A minibinder for a DUF4194 domain, one trial at a time

The starting design is a 64-residue minibinder with three helices, and it has no well-defined modelled position on its target, a DUF4194 domain-containing protein from a Fermentibacteria bacterium. All structures and binding effects here are computed rather than measured, so they may be mistaken.

Target sequence: MRWKDLPQKRELFERLRSGRHISMDESEMYRALSEHEDSFRDFFKSLGFSLIRHSRNFFYFEGTGSGTFSTRAAVFFFILVEWLSDQGNSVTESLFGQLTQVDKLPHLTRDRFRKYMLEAGIDSEDGLLTLLKRMDRLGFIHMEEERAFVFKTPAYRFLDLCNEIKAEETGEKND

Starting binder sequence: MSLYNSIIFSLMVKLVRKLFGGDDDDDEIEEILEDILENDPEEGERLIDKAIKIVIETFAKFFS

Modelled complex:
Amino acid sequence: MRWKDLPQKRELFERLRSGRHISMDESEMYRALSEHEDSFRDFFKSLGFSLIRHSRNFFYFEGTGSGTFSTRAAVFFFILVEWLSDQGNSVTESLFGQLTQVDKLPHLTRDRFRKYMLEAGIDSEDGLLTLLKRMDRLGFIHMEEERAFVFKTPAYRFLDLCNEIKAEETGEKND
Amino acid sequence: MSLYNSIIFSLMVKLVRKLFGGDDDDDEIEEILEDILENDPEEGERLIDKAIKIVIETFAKFFS
């Protein structure tokens, strides 16, 4: 397909270069990328961007992340996974199958988790809400009225890394 | 609560395994770790803090 004929290419480029993940819930944009994937990859590569299609069916640009955001999101997600596992809950079902209430989060109310959040640079409810709004804008969650959220499939970038850390027995080093 | 499903616990097991030669089975390593956490709280806290740093650094590198 000729690059001039690529559907929605300007809107897709603007969203992807801002760090947004395009998952299947955005059906028209996902379909445009999926049906013309090789042509989009070549077009974006000509502009200096690497289009990634994740095995869990979402697209993003490689290397557009912020180190500060990535650290904060990772610590946030890690604490939530630890909290849910400690309660004996299925982490996957809890994260993707249910709304999580913002006022029920343990991140700032438990002393040890609060220490970890502070190390990531978040020491207030406003800071936590700002992180959640950015995760929503980037497609990791869907947030409802600043009170609740559910994780979207791009959150598997965090969850899969957690599972690698737990399951690795071949001596993968993370120290 | 399953302590063995914790990311932090898993990393602490790996750290203890590195210190004790790496050939012990998981049950033996977990017993050593539980003994440290119960009887040497300063060392337990040091292992927890080190595990947290590994998580933070791993995720930061993965998404940078």
């Amino acid at each position: 397909m000729r690059w001039k004929d690529l559907p929605q290419k300007r809107e897709l480029f603007e969203r992807l270069r801002s760090g947004r993940h395009i998952s299947m819930d955005e059906s028209e944009m996902y379909r445009a990328l999926s049906e013309h994937e090789d042509s989009f990859r070549d077009f974006f590569k000509s502009l200096g961007f690497s289009l990634i299609r994740h095995s869990r069916n979402f697209f993003y640009f490689e290397g557009t992340g912020s180190g500060t955001f990535s650290t904060r999101a990772a610590v946030f997600f890690f604490i939530l996974v630890e909290w849910l596992s400690d309660q004996g809950n299925s982490v996957t079902e809890s994260l993707f199958g249910q709304l999580t209430q913002v006022d029920k989060l343990p991140h700032l109310t438990r002393d040890r988790f609060r220490k970890y959040m502070l190390e990531a640079g978040i020491d207030s409810e406003d800071g936590l809400l700002t992180l959640l709004k950015r995760m929503d804008r980037l497609g990791f969650i869907h947030m409802e009225e600043e009170r609740a959220f559910v994780f979207k499939t791009p959150a598997y970038r965090f969850l899969d890394l957690c599972n690698e850390i737990k399951a690795e027995e071949t001596g993968e080093k993370n120290d | 609560m399953s302590l063995y499903n914790s990311i932090i616990f898993s990393l602490m097991v790996k750290l203890v395994r590195k210190l004790f030669g790496g050939d012990d089975d998981d049950d033996e390593i977990e017993e050593i770790l539980e003994d440290i956490l119960e009887n040497d709280p300063e060392e337990g806290e040091r292992l927890i803090d080190k595990a947290i740093k590994i998580v933070i650094e791993t995720f930061a590198k993965f998404f940078s």

Each trial makes one or two replacements in the template, meaning the best design so far, and compares the variant with it.

1. Would swapping the template for a variant with I48W and V55W improve binding? No, the prediction is a sideways move. The binder's Ile48 and Val55 both sit in its third helix, and tryptophan gives each a much larger aromatic side chain. That can help where a hollow needs filling, but the binder has no settled placement before or after, so there are no dependable contacts to compare. Neither replacement is kept.

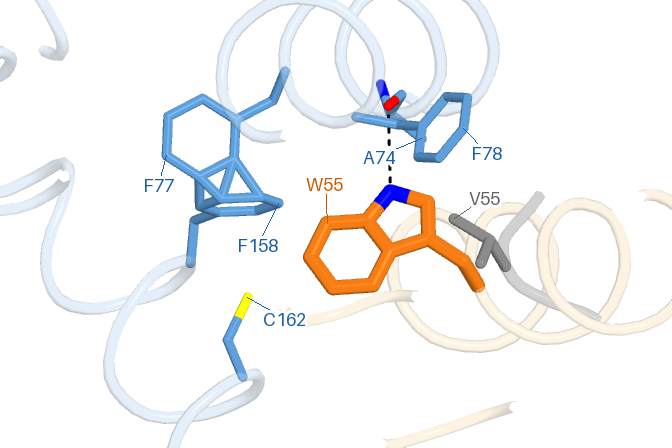
V55W is shown near the target's Ala74, Phe77, Phe78, Phe158 and Cys162, with the old side chain gray, the new one orange and target residues blue. The close-ups each come from a single predicted structure, whose polar contacts are dashed; a bond that most other predictions lack is treated as absent in the text.

2. Should F63L be kept or tossed, as far as binding goes? Either, since predicted binding is about the same. Near the end of the binder's third helix, leucine preserves the hydrophobic character of Phe63 while giving up its flat ring. Neither version finds a clear place on the target, so the tie says little about what this position prefers. The template keeps phenylalanine.

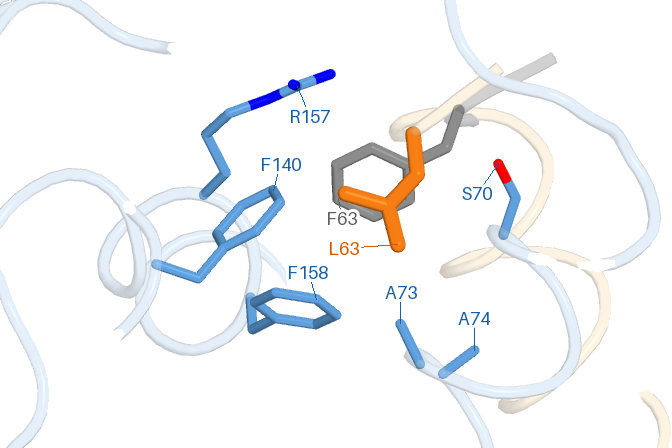
F63L is shown with the target's Ser70, Ala74, Phe140, Arg157 and Phe158.

3. Between V55A and the template, which binds more strongly? Neither, as they look equivalent in the prediction. Alanine trims the binder's Val55 to a single methyl group, and the placement stays uncertain. A smaller side chain thus does no more to settle the binder than the larger one did alongside I48W. Val55 stays.

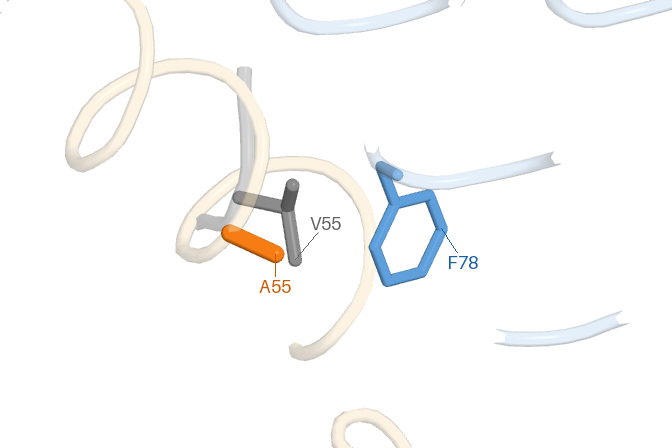
V55A is shown beside the target's Phe78.

4. Is there reason to worry that M1R will wreck binding? No, it is expected to leave binding much as it is. The replacement puts a positively charged arginine in place of the nonpolar methionine at the binder's very tip, outside the first helix. No reliable contact can be assigned to either residue, and the starting design remains the template.

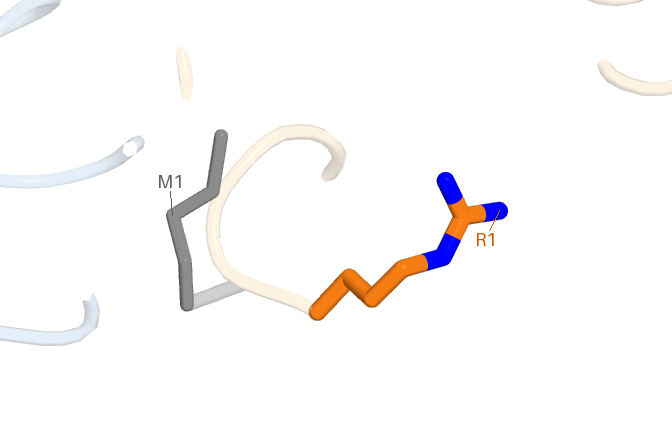
M1R is shown with the old binder laid onto the new pose, and no target residue is close enough to be drawn.

5. In deciding which designs to keep, should we expect S6Q to bind worse than the template? No, it is predicted to bind better. With Ser6 in its first helix the binder has no firm placement, whereas with Gln6 it takes a defined position, the new side chain resting against the target's Lys166. Glutamine reaches farther than serine and is more comfortable in a helix, and either property may contribute. S6Q enters the template, whose first and third helices can now be seen to meet the target.

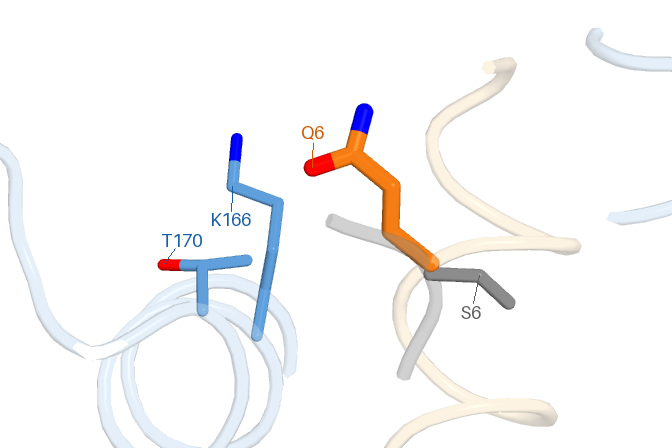
S6Q is shown near the target's Lys166 and Thr170, with the old binder laid onto the new pose.

6. Is F59W likely to harm binding? Yes, the predicted harm is large. The binder's Phe59, in the third helix, nestles among the target's Ala74, Phe158, Leu161 and Cys162, a hydrophobic pocket that suits a phenyl ring. With tryptophan there, the binder loses its defined position. The likely reason is a close fit that cannot accept the broader double ring, even though it too is aromatic. Phe59 is retained.

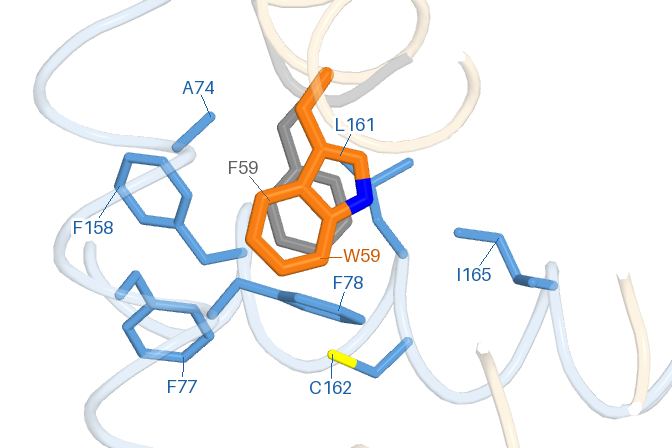
F59W is shown among the target's Ala74, Phe77, Phe78, Phe158, Leu161 and Cys162.

7. Would trading the template for the I8V variant improve matters? No, it is a predicted setback. In the binder's first helix, Ile8 leans on the ring of the target's Phe78. Valine is similar in chemistry but one carbon shorter, and the variant no longer settles clearly on the target. That extra carbon plausibly helps close the hydrophobic packing around Phe78, so the template keeps isoleucine.

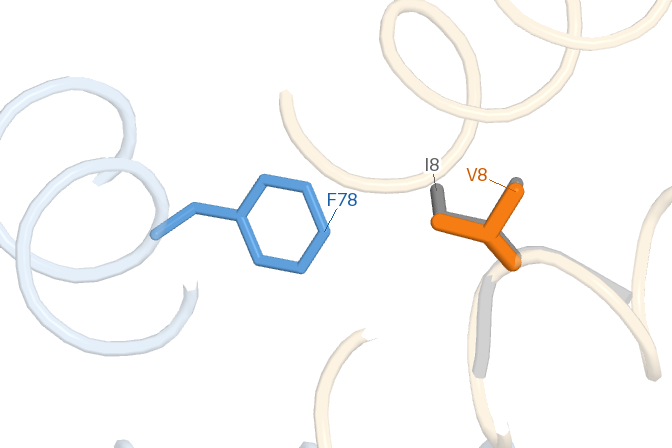
I8V is shown next to the target's Phe78.

8. For binding, is the pair S10Y and K53H one to keep or to toss? Toss it, because computed binding worsens. The binder's Ser10, in the first helix, forms a hydrogen bond to the backbone of the target's Ile165 and lies against Glu169, while Lys53, in the third helix, only grazes the target's Glu119. The variant has no dependable placement. Tyrosine may be too long to make serine's close approach to the backbone, and histidine gives up most of lysine's positive charge near an acidic residue. Since the replacements come together, neither can be singled out, and both are dropped.

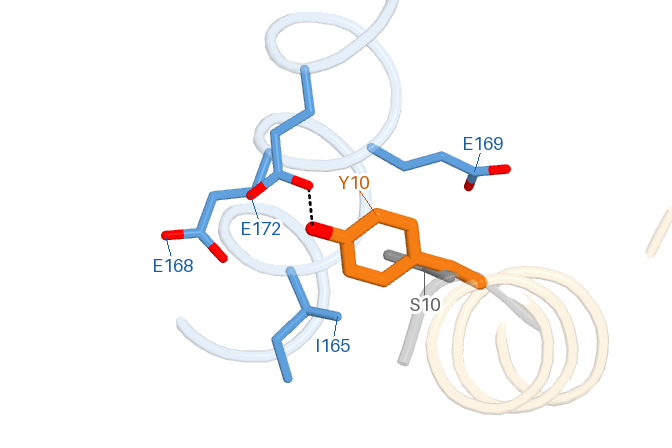
S10Y is shown with the target's Ile165, Glu168, Glu169 and Glu172.

9. How does F63M rank against the template? The template is predicted to bind more strongly. The binder's Phe63 now has identifiable partners: it sits against the target's Ser70, Phe140, Arg157 and Phe158, and its backbone forms a hydrogen bond to Ser70. With methionine the placement becomes uncertain, perhaps because a flexible chain cannot match a rigid ring among these aromatic neighbours. The earlier tie with leucine came in a binder that had no defined position to lose, so it does not show that the ring is dispensable. Phe63 stays.

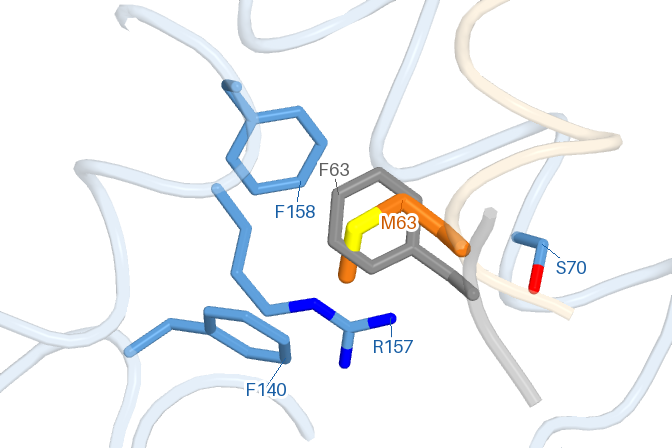
F63M is shown among the target's Ser70, Phe140, Arg157 and Phe158.

10. Should we fear that Y4Q will wreck binding? Yes, binding is predicted to worsen sharply. Early in the binder's first helix, Tyr4 lies against the target's Phe78, Val81 and Glu82 and forms hydrogen bonds with Glu82 and Arg112, while its backbone bonds to Ser85. Glutamine can also make hydrogen bonds, yet this variant has no clear seat on the target. Polarity alone seems insufficient at a site that takes both a broad ring and a polar tip. The replacement is discarded.

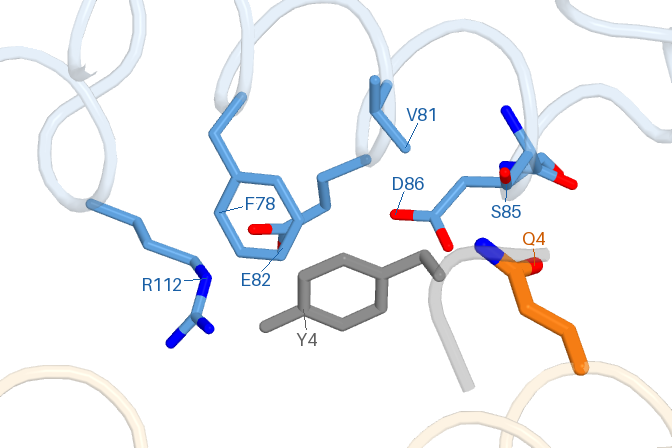
Y4Q is shown near the target's Phe78, Val81, Glu82, Ser85 and Arg112, with the variant laid onto the earlier design's pose.

11. When choosing what to carry forward, should we expect the S2N variant to bind worse than the template? No, the prediction is for better binding. The binder's Ser2, in the short loop before the first helix, simply touches the target's Ser85. Asn2 keeps that contact and adds a hydrogen bond to the Ser85 backbone, which its longer amide side chain is well suited to reach. The new bond probably helps secure this end of the binder, although at the other end the backbone of Phe63 loses its bond to the target's Ser70. S2N joins S6Q in the template.

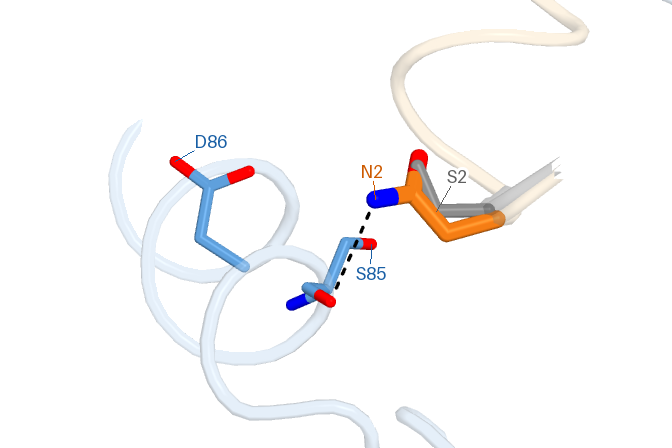
S2N is shown beside the target's Ser85 and Asp86.

12. Is A60N likely to be harmful? No, it is predicted to be neutral. The binder's Ala60, in the third helix, rests against the target's Ser70 and Thr71. Asparagine instead forms hydrogen bonds to Thr71 and the backbone of Gly67. Nearby, the binder's Ile56 gains contact with the target's Ala74, while its Phe63 loses contact with Phe140. These gains and losses may cancel, and new hydrogen bonds must also repay the cost of taking polar groups out of water. The template keeps Ala60.

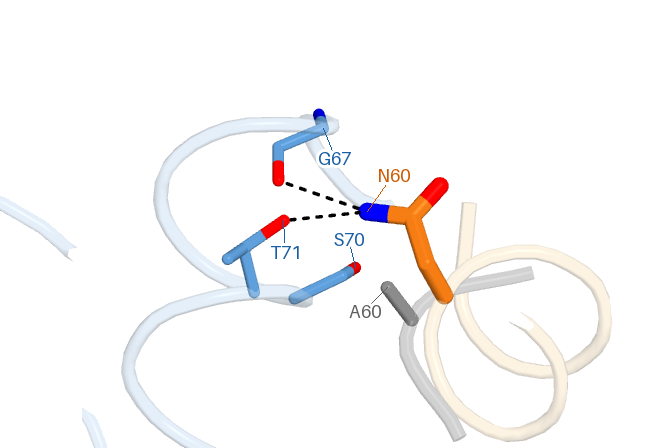
A60N is shown with the target's Gly67, Ser70 and Thr71.

13. Would moving from the template to the F59P variant be an improvement? No, it is a major setback in the prediction. In this template, the binder's Phe59 is surrounded by the target's Ala74, Phe77, Phe78, Phe158, Leu161 and Cys162. Proline would leave much of that pocket empty, and it lacks the backbone hydrogen needed to continue a regular helix. The binder's position again becomes undefined. Together with the tryptophan result, this suggests a pocket matched to phenylalanine's size and shape, and Phe59 remains.

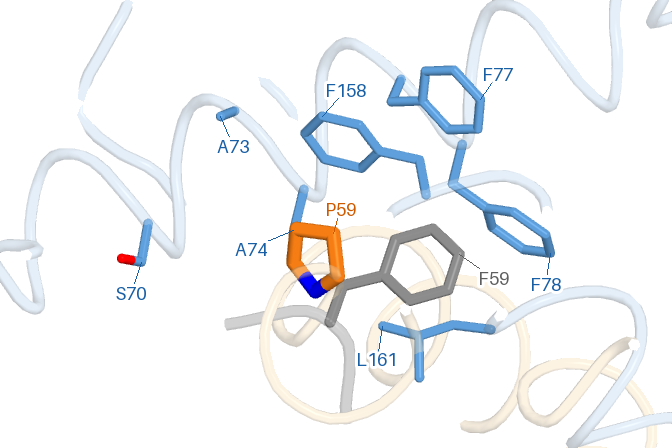
F59P is shown near the target's Ala74, Phe77, Phe78, Phe158 and Leu161, with the variant laid onto the earlier design's pose.

14. Does Y4I deserve keeping or tossing? Tossing, as predicted binding is far worse. Isoleucine offers hydrophobic surface where the binder's Tyr4 meets the target's Phe78 and Val81, but it has neither the flat ring nor a hydroxyl for Glu82 and Arg112. No reliable placement survives. With a polar substitute and a nonpolar one both faring so poorly, the site appears to favor tyrosine's combination of the two properties. Tyr4 is retained.

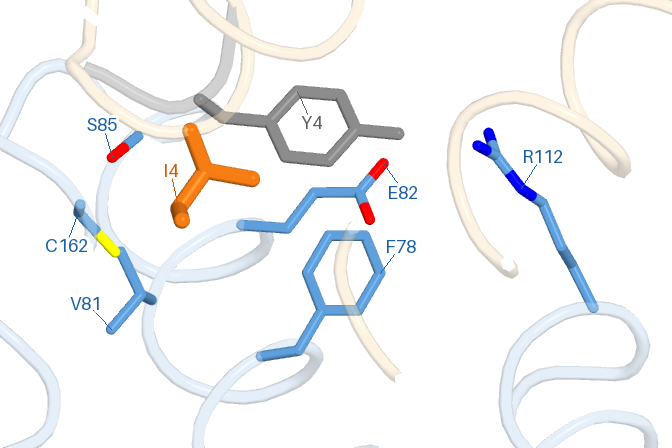
Y4I is shown with the target's Phe78, Val81, Glu82, Ser85 and Arg112.

15. Which binds more strongly, the template or a variant with D26N and F62E? The variant comes out stronger in the prediction. In the binder's third helix, Phe62 touches the target's Leu161 and forms a hydrogen bond to Arg157 through its backbone. Glu62 preserves both and adds a salt bridge to Arg157. In the second helix, Asp26 has no consistent target contact, while Asn26 just brushes the target's Glu169 and Gly171, having shed a negative charge near an acidic stretch. Elsewhere, the binder's Lys14 comes to lie against Glu168, and its Phe63 backbone bonds to the Gly65 backbone and once more to Ser70. A better match of charges is a reasonable explanation, but neither replacement is tested alone, so neither can claim the gain. Both enter the template.

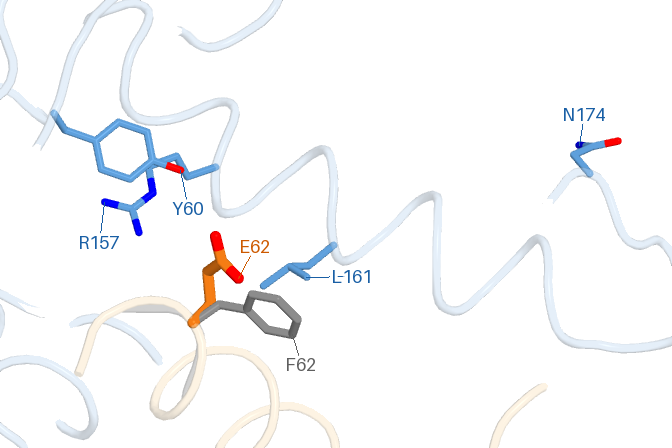
F62E is shown with the target's Tyr60, Arg157, Leu161 and Asn174.

16. Is it worth worrying that I52R will ruin binding? No, predicted binding hardly moves. The binder's Ile52, in the third helix, lies against the target's Phe78 and Tyr116. Arginine's long stem maintains those contacts and its tip forms a salt bridge with Glu82, but it also brings positive charge close to the target's Arg112. The binder's Ile56 gains contact with Ala74, while its Ser10 loses contact with Glu169 and its Asp49 loses a hydrogen bond to Tyr116. Repulsion and lost contacts plausibly offset the new salt bridge, and the template keeps Ile52.

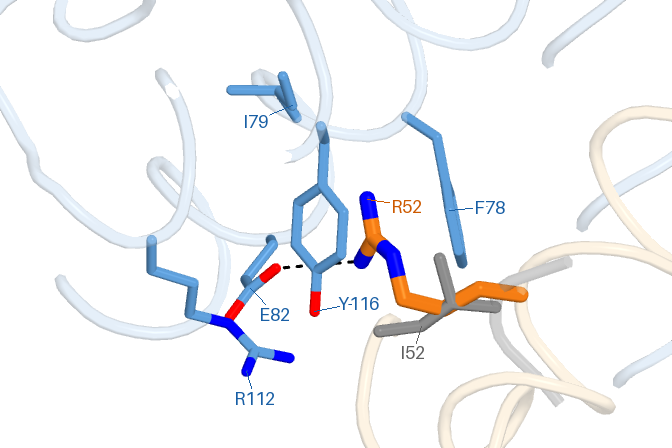
I52R is shown with the target's Phe78, Ile79, Glu82, Arg112 and Tyr116.

The best design overall is the one from trial 15, carrying S2N, S6Q, D26N and F62E. It is predicted to bind far better than the start, and its modelled interface is well defined.

Its sequence is: MNLYNQIIFSLMVKLVRKLFGGDDDNDEIEEILEDILENDPEEGERLIDKAIKIVIETFAKEFS

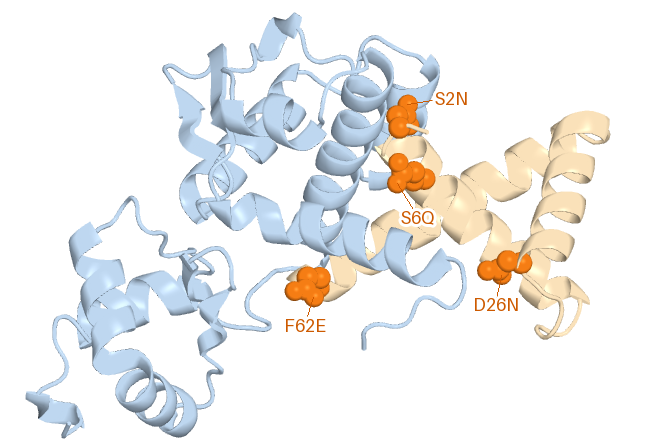
The whole final complex is shown with the target pale blue, the binder pale orange and the side chains that differ from the start as orange spheres.

What does this target want from a binder? The predictions favor a hydrophobic core supplied by the binder's first and third helices. Phenylalanine at position 59 fills the pocket by the target's Phe158 and Leu161, and tyrosine at position 4 both covers Phe78 and Val81 and bonds to Glu82 and Arg112. Phenylalanine at 63 and isoleucine at 8 are also preferred. The binder's Ile7, Ile52 and Val55 complete the packing around the target's Phe78.

Around that core, the predictions favor polar side chains with a partner in reach: asparagine at binder position 2 for the target's Ser85 backbone, and glutamine at 6 against Lys166. The best design also has serine at 10 for the Ile165 backbone and, with asparagine at 26, glutamate at 62 facing Arg157, though these are tested only in pairs. Its Lys14 and Asp49 form salt bridges with the target's Glu168 and Lys115.

The predictions argue against enlarging Phe59 or putting proline there, removing the ring of Tyr4 or Phe63, and shortening Ile8. They show no reward for extra hydrogen bonds at position 60 that come with lost packing, or for a salt bridge at position 52 that places like charges side by side.